A flat protein surface that mixes aromatic rings, charged side chains and exposed backbone poses a difficult chemical problem. A binder must cover the nonpolar parts while replacing the water it strips from the polar ones. The site considered here, formed by strands and the C-terminal loop of a bacterial WYL domain-containing protein, is such a mixture, and the binder is a nanobody. All structures and binding outcomes are computed predictions, and none comes from an experiment.

Target: MNYQILDTIKQAARSRQVLRIIYIEKDGTSEGWRYVEPYSFSKDEGEQGLFAWDRAKNGIRRFFIDRISQAEISSETYTPRYQIEIL

Starting nanobody: QVQLVESGGGLVQPGRSLRLSCAASGYSPIIIFMAWYRQAPGKQRELVASIYVLGDTKYADSVKGRFTISRDNGKNTVYLQMNSLKPEDTAVYYCNVKKGRYWGQGTQVTVSS

The predicted pose of the binder on its target:
């Protein structure tokens, strides 16, 4: 568990700030930096996930936090599309 | 701000069915996590079933195969279909959203001969 990335996600959600992430897919590929709106965490069998809206894909998606290699808060804010459930 | 209204409880005989509903209102955006808990007299509150916005579900072992959780995202409403009810299912059933942050007032389910 990368606690720095987890803390960055929490801060972004608390302040309604768009987060940019590098996400490594299961096959090892990446689409580069992705801009997401964070909403909620999930845990299933020891894996912690992030429900976030992917701005390029126009859809909510679950991202496994262990596959997020970088996370940075951007200067942009968002109006929530879903209830923000992150504390 | 979220207001939760449960309905559908009652007194039924063993082996019968009930369907619980919980509507979340107050002009909320779509809720990601919704759940049903129950509390029997003298016992701690326990998770019955949960569901995420993308359809992922979880059930307590004691209700698997008998209860089904579902949701209507457009209405922010969660349902619990309870089949093959047993006296052990007797409890107050609570709707929960935001992972324990908001609770309904509860609806009584009593399964008795």

Numbering is sequential along each chain and follows no antibody scheme. Initially, the nanobody's CDR1 loop lies against the target's Tyr82 and Phe51, while CDR2 covers Phe51 and reaches Arg62. Every substitution is in the nanobody, and each mutant is compared with the parent sequence, meaning the best design so far.

## Mutant 1: positions 52 and 98

Tyr52Phe in CDR2 and Lys98Ala in CDR3 give a far better predicted binder, which becomes the parent sequence. Phe52 packs on the target's Ser42 and Phe51 just as tyrosine does. Ala98 sits against the target's Glu85, which lysine only grazes, and the binder's Arg101 gains a hydrogen bond to the backbone of target Ile84. A smaller side chain may let CDR3 settle closer, although neither substitution is tested alone.

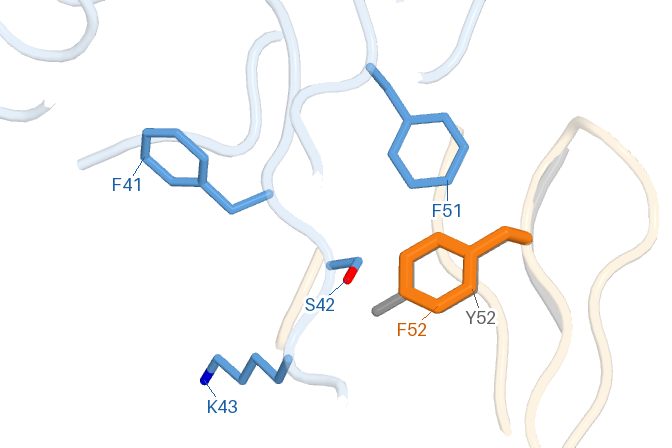
Tyr52Phe beside target Phe41, Ser42, Lys43 and Phe51, with the old side chain gray, the new one orange and target residues blue. In every panel, a dashed line is a polar contact in that particular model; the discussion ignores those that don't recur across predictions.

## Mutant 2: positions 99 and 101

With Lys99Glu and Arg101Asn, both in CDR3, the nanobody is a far poorer predicted binder. Glu99 trades lysine's hydrogen bond to the target's Phe41 backbone for one to Ser40, and brings negative charge close to Glu85. Asn101 bonds to the target backbone at Glu85 instead of Ile84. Charge repulsion and the lost arginine contact could both contribute.

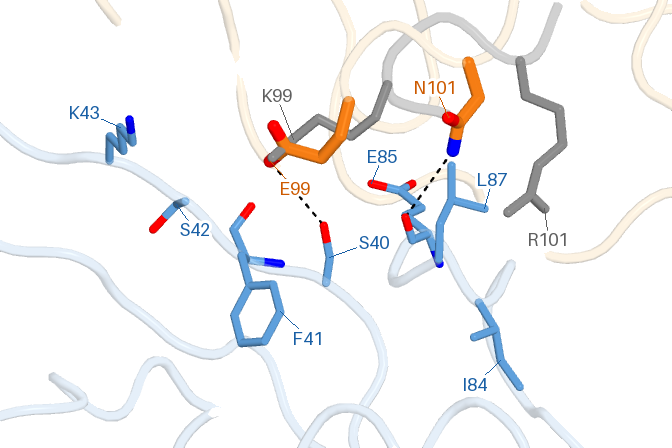
Lys99Glu and Arg101Asn near target Ser40, Phe41, Ile84, Glu85 and Leu87.

## Mutant 3: positions 30, 32, 56 and 99

Ile30Val, Ile32Leu, Asp56Glu and Lys99Ser also make a far poorer predicted binder. Val30 preserves its contacts, but Leu32 loses isoleucine's packing on the target's Ser40 and Phe51 and its backbone hydrogen bond to Glu85. Glu56 fails to keep the salt bridge to target Arg62, and Ser99 hardly reaches the target. Conserving hydrophobicity or charge does not guarantee the same geometry.

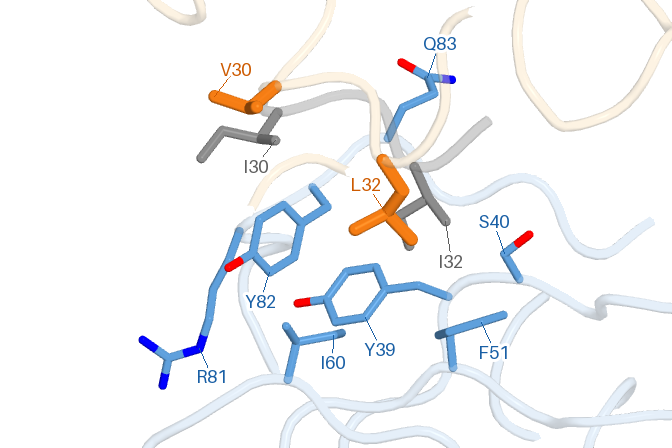
Ile32Leu and Ile30Val among target Tyr39, Ser40, Phe51, Ile60 and Tyr82.

## Mutant 4: positions 33 and 56

The pair Phe33Met and Asp56Glu yields a far poorer predicted binder, with no reliable placement on the target. In the parent sequence, the backbone of Phe33 bonds to the target's Glu85, and Asp56 pairs with its Arg62. Glutamate's extra methylene may spoil that pairing, but the uncertain structure cannot show the cause.

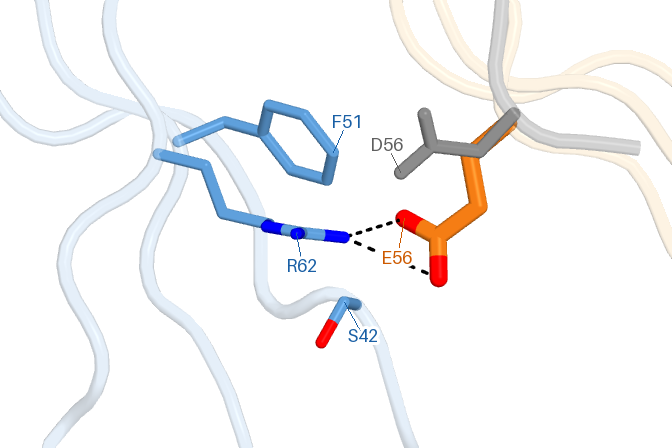
Asp56Glu with target Ser42, Phe51 and Arg62.

## Mutant 5: positions 28, 30, 53 and 101

Combining Ser28Asp, Ile30Val, Val53Ile and Arg101Lys produces a poorer predicted binder. The first three leave their contacts unchanged, with Ile53 still against the target's Phe51 and Tyr82. Lys101 keeps the positive charge but loses the hydrogen bond to the target's Ile84 backbone, perhaps because it lacks arginine's reach and broad guanidinium group.

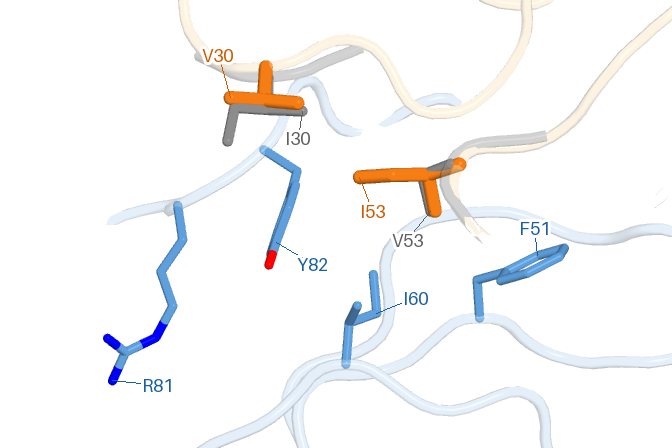
Ile30Val and Val53Ile against target Phe51, Ile60, Arg81 and Tyr82.

## Mutant 6: positions 32 and 54

Introducing Ile32Tyr and Leu54Phe leaves a far poorer predicted binder whose position is uncertain. In the parent sequence, Ile32 nestles among the target's Tyr39, Ser40, Phe51, Ile60 and Tyr82, while Leu54 rests on Phe51 and Arg61. Rigid aromatic rings may be too bulky for spaces that branched aliphatic groups already fill.

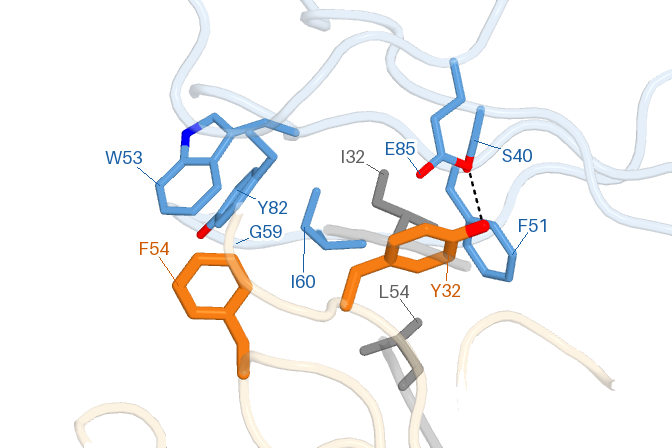
Ile32Tyr and Leu54Phe near target Ser40, Phe51, Trp53, Ile60 and Tyr82.

## Mutant 7: positions 31, 32, 99 and 102

The mutant carrying Ile31Asp, Ile32Thr, Lys99Asn and Tyr102Ile is a far poorer predicted binder, and no dependable complex emerges. Ile31 and Tyr102 only brush the target in the parent sequence. Threonine at 32 would put a hydroxyl into largely nonpolar surroundings, and Asp31 would add negative charge near the target's Glu85. Either is a plausible cost.

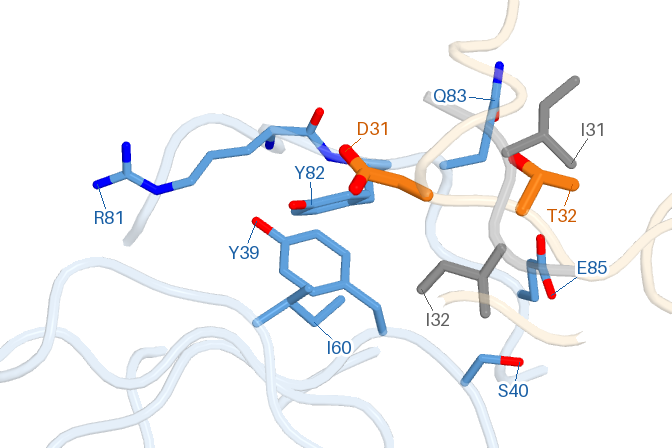
Ile32Thr and Ile31Asp, laid onto the parent's pose, with target Tyr39, Ile60, Tyr82, Gln83 and Glu85.

## Mutant 8: positions 31 and 99

After Ile31Tyr and Lys99Thr, the nanobody is about as good a predicted binder as before, and the parent sequence stays. Tyr31 packs on the target's Gln83, while Thr99 bonds to Glu85 in place of the Phe41 backbone. Elsewhere, the binder's Pro29 slips off target Tyr82, and its Ile32 exchanges Ile60 for Glu85. Gains and losses seem to balance, suggesting that lysine is dispensable at 99.

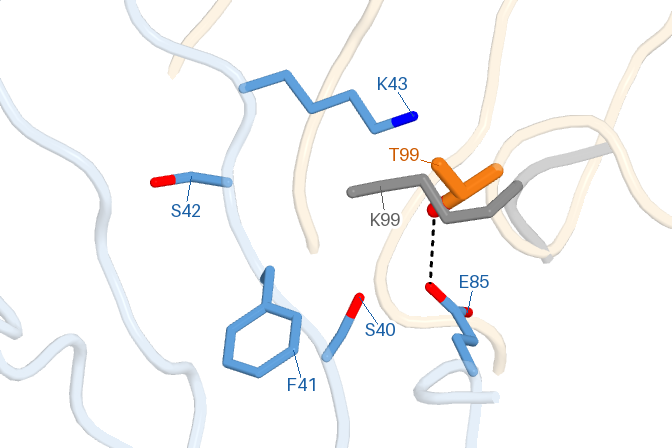
Lys99Thr beside target Ser40, Phe41, Ser42, Lys43 and Glu85.

## Mutant 9: positions 98 and 99

Ala98Lys with Lys99Gln gives a far poorer predicted binder that cannot be placed with confidence. Both positions pack on the target's Glu85 in the parent sequence. Restoring the long lysine at 98 may crowd this contact, though the effect of glutamine cannot be separated.

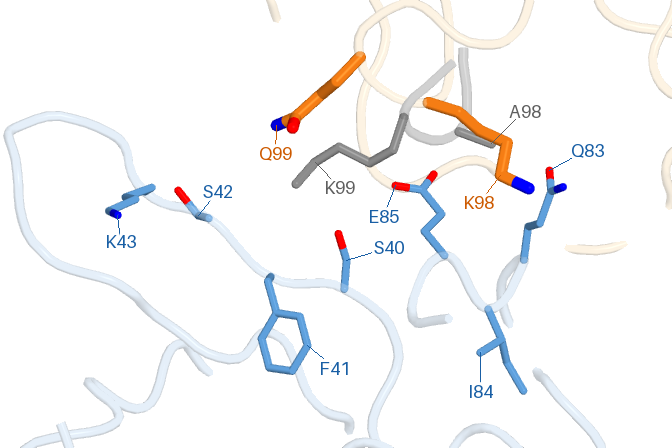
Lys99Gln and Ala98Lys near target Ser40, Phe41, Gln83, Ile84 and Glu85.

## Mutant 10: positions 98 and 101

Pairing Ala98Lys with Arg101Val likewise results in a far poorer predicted binder. Lys98 packs on the target's Glu85 without forming a salt bridge, and the neighbouring Lys99 loses its packing there. Val101 touches the target's Leu87, but its hydrocarbon side chain cannot replace arginine's hydrogen bond to the Ile84 backbone.

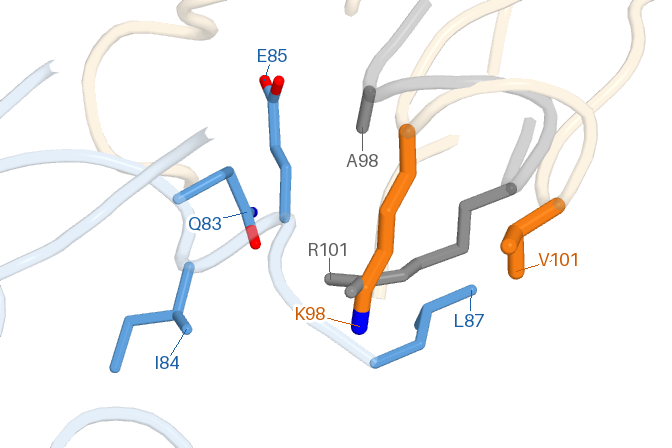
Arg101Val and Ala98Lys along target Gln83, Ile84, Glu85 and Leu87.

## Mutant 11: positions 29, 30, 33 and 98

Together, Pro29Leu, Ile30Asp, Phe33Asn and Ala98Asn make a far poorer predicted binder with an unresolved binding mode. In the parent sequence, Pro29 and Ile30 cover the target's Tyr82, and the backbone of Ile30 pairs with that of Gln83. Burying aspartate against the ring would probably be costly, but no single cause can be identified.

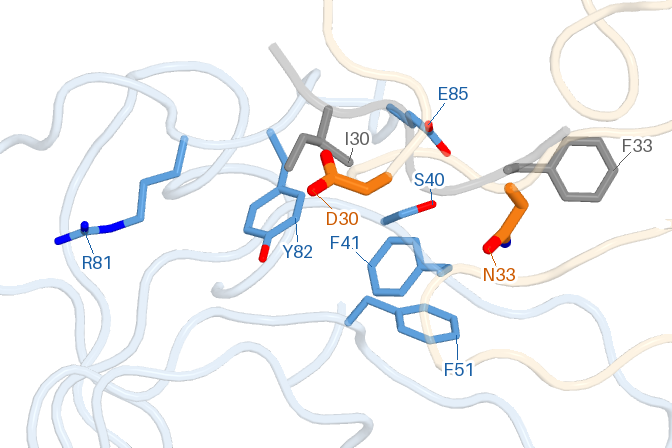
Ile30Asp and Phe33Asn, laid onto the parent's pose, with target Ser40, Phe51, Tyr82 and Glu85.

## Mutant 12: positions 32 and 98

A poorer predicted binder results from Ile32Val and Ala98Val. The shorter Val32 retains the target's Phe51 and Tyr82 but no longer reaches Tyr39 or Ile60. Val98 still packs on target Glu85, yet the binder's Lys99 and Arg101 lose their hydrogen bonds to the target backbone. One valine may underfill its site while the other nudges CDR3 away.

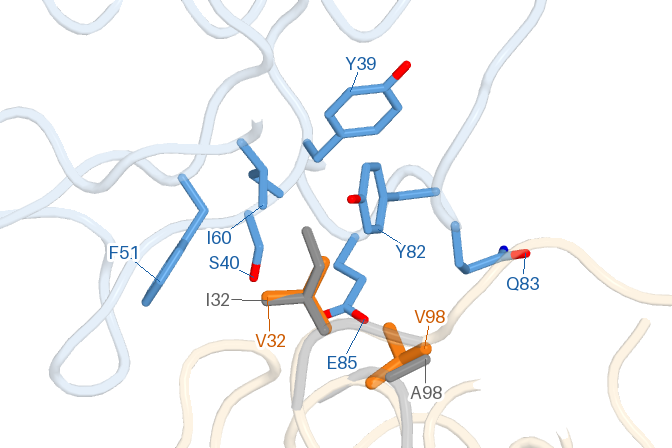
Ile32Val and Ala98Val with target Tyr39, Phe51, Ile60, Tyr82 and Glu85.

## Mutant 13: positions 52 and 99

Phe52Tyr and Lys99Leu give a better predicted binder, adopted as the new parent sequence. The restored Tyr52 keeps the same packing on the target's Ser42 and Phe51. Leu99 stays against target Glu85 but gives up the hydrogen bond to the Phe41 backbone. These contacts do not explain the gain. They do suggest that the first mutant's advantage does not depend on phenylalanine at 52.

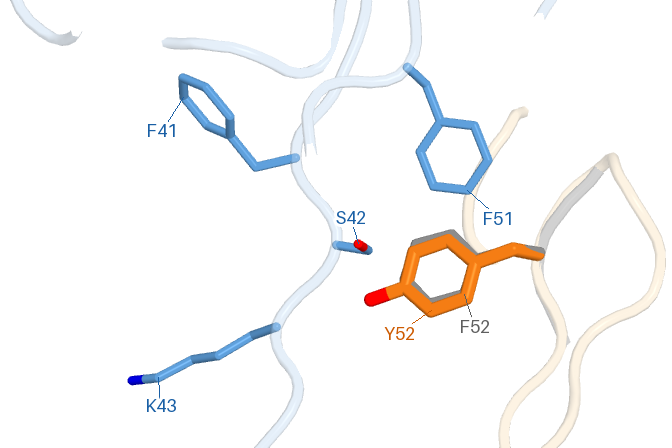
Phe52Tyr beside target Phe41, Ser42, Lys43 and Phe51.

## Mutant 14: positions 28 and 30

With Ser28Lys and Ile30Pro in CDR1, the mutant is a far poorer predicted binder. Lys28 makes no lasting contact, whereas serine grazes the target's Gln83. Pro30 retains packing on target Tyr82 and backbone pairing with Gln83, although the binder's Pro29 loses touch with Gln83. These changes seem too small for the outcome, and consecutive prolines may strain the loop.

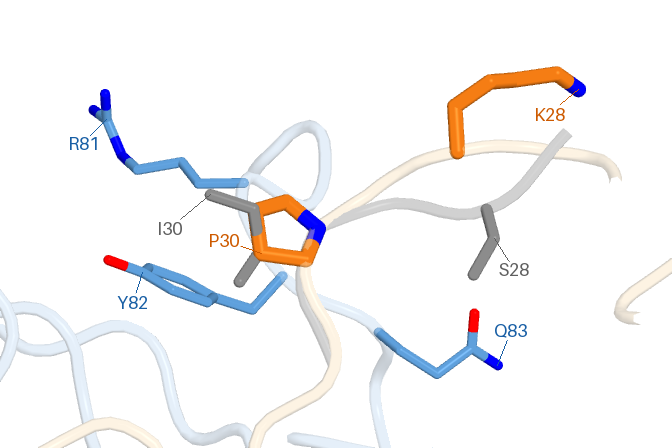
Ile30Pro and Ser28Lys next to target Arg81, Tyr82 and Gln83.

## Mutant 15: positions 29 and 33

The substitutions Pro29Gly and Phe33His produce a poorer predicted binder. Glycine gives up proline's packing on the target's Tyr82 and Gln83, and probably makes CDR1 more flexible. His33 keeps the backbone hydrogen bond to target Glu85 and adds nothing further. New hydrogen bonds from the binder's Ser28 to Gln83 apparently do not compensate.

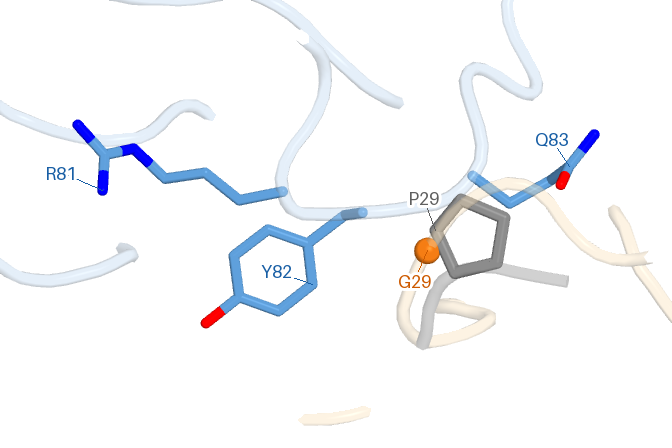
Pro29Gly beside target Arg81, Tyr82 and Gln83.

## Mutant 16: positions 28, 33, 52 and 102

Ser28Lys, Phe33His, Tyr52Asp and Tyr102Phe yield a better predicted binder, and all are carried into the parent sequence. His33 now hydrogen-bonds to the target's Ser40 and Glu85 and packs on Phe51. Asp52 remains against Phe51 and adds a salt bridge to target Arg62. Lys28 and Phe102 make no persistent contact, but the binder's Tyr27 engages target Gln83, and Ile30 gains backbone pairing with Arg81.

The new polar contacts plausibly account for the gain. Histidine makes no such side-chain bonds in the preceding mutant, so its value may depend on neighbours such as Asp52 or Pro29.

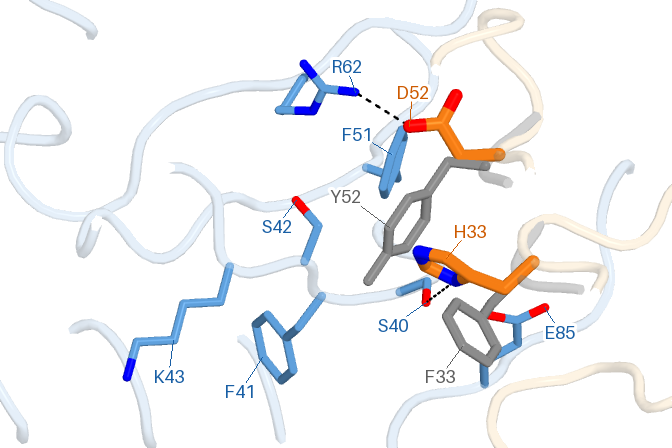
Phe33His and Tyr52Asp among target Ser40, Phe51, Arg62 and Glu85.

## Mutant 17: positions 27 and 101

Making Tyr27Asn and Arg101Trp leads to a poorer predicted binder. The short Asn27 loses tyrosine's packing and hydrogen bond with the target's Gln83. Trp101 lies on target Leu87 but forfeits the hydrogen bonds to the Ile84 and Glu85 backbone. As with valine, nonpolar contact here seems an inadequate replacement for arginine.

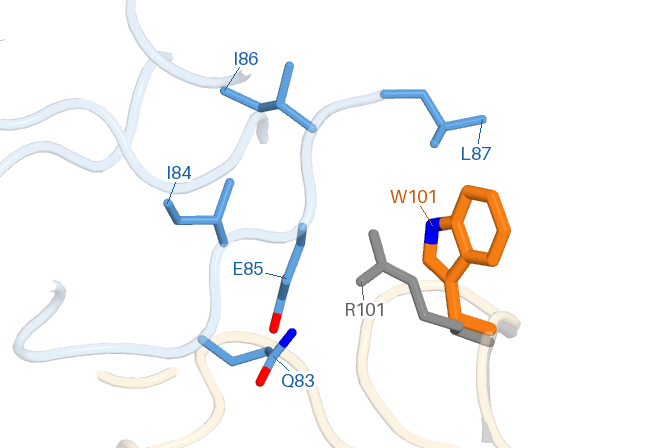
Arg101Trp along target Gln83, Ile84, Glu85, Ile86 and Leu87.

## Mutant 18: positions 29 and 56

Pro29Leu with Asp56Tyr is a far poorer predicted binder. Leu29 spreads over the target's Pro80, Tyr82 and Gln83, but the binder's Tyr27 and Ile30 lose their hydrogen bonds to Gln83 and Arg81, respectively. Tyr56 packs on target Arg62 and cannot form a salt bridge. The added packing apparently fails to repay the lost polar interactions.

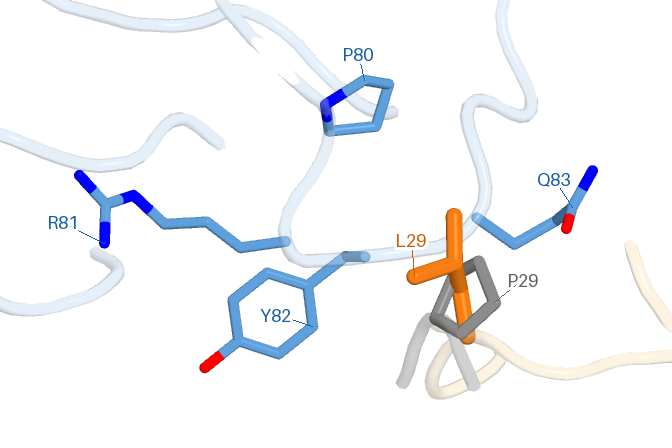
Pro29Leu against target Pro80, Arg81, Tyr82 and Gln83.

## What the site favors

The best design is mutant 16, a far better predicted binder than the starting nanobody, with a confidently modelled interface. It carries Ser28Lys, Phe33His, Tyr52Asp, Lys98Ala, Lys99Leu and Tyr102Phe.

Final nanobody: QVQLVESGGGLVQPGRSLRLSCAASGYKPIIIHMAWYRQAPGKQRELVASIDVLGDTKYADSVKGRFTISRDNGKNTVYLQMNSLKPEDTAVYYCNVALGRFWGQGTQVTVSS

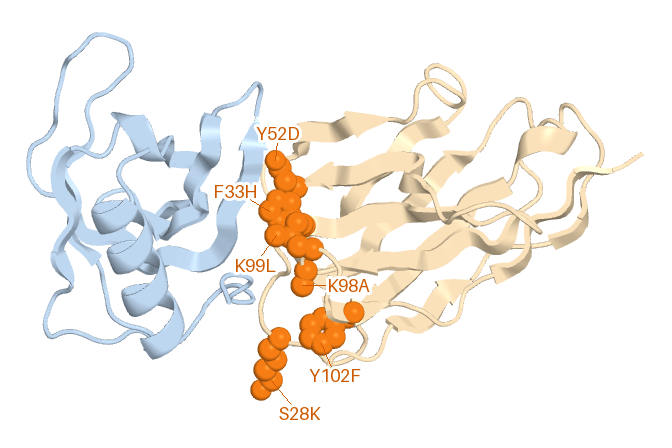
The final complex, with the target pale blue, the nanobody pale orange and side chains that differ from the start shown as orange spheres.

The predictions favor a closely fitted nonpolar core over the target's Phe51 and Tyr82, supplied by the binder's Pro29, Ile30, Ile32, Val53 and Leu54. Around it, they favor polar groups of the right reach: aspartates at 52 and 56 for the target's Arg62, histidine at 33 for Ser40 and Glu85, tyrosine at 27 for Gln83, and arginine at 101 for the backbone of Ile84 and Glu85. Beside the target's Glu85, a small alanine appears best at 98, while 99 accepts leucine or threonine.

Because substitutions always come in groups, these preferences remain inferences. The predictions argue against reshaping Ile32, replacing Pro29 or Arg101, lengthening Asp56, enlarging Ala98, or placing an acid next to the target's Glu85.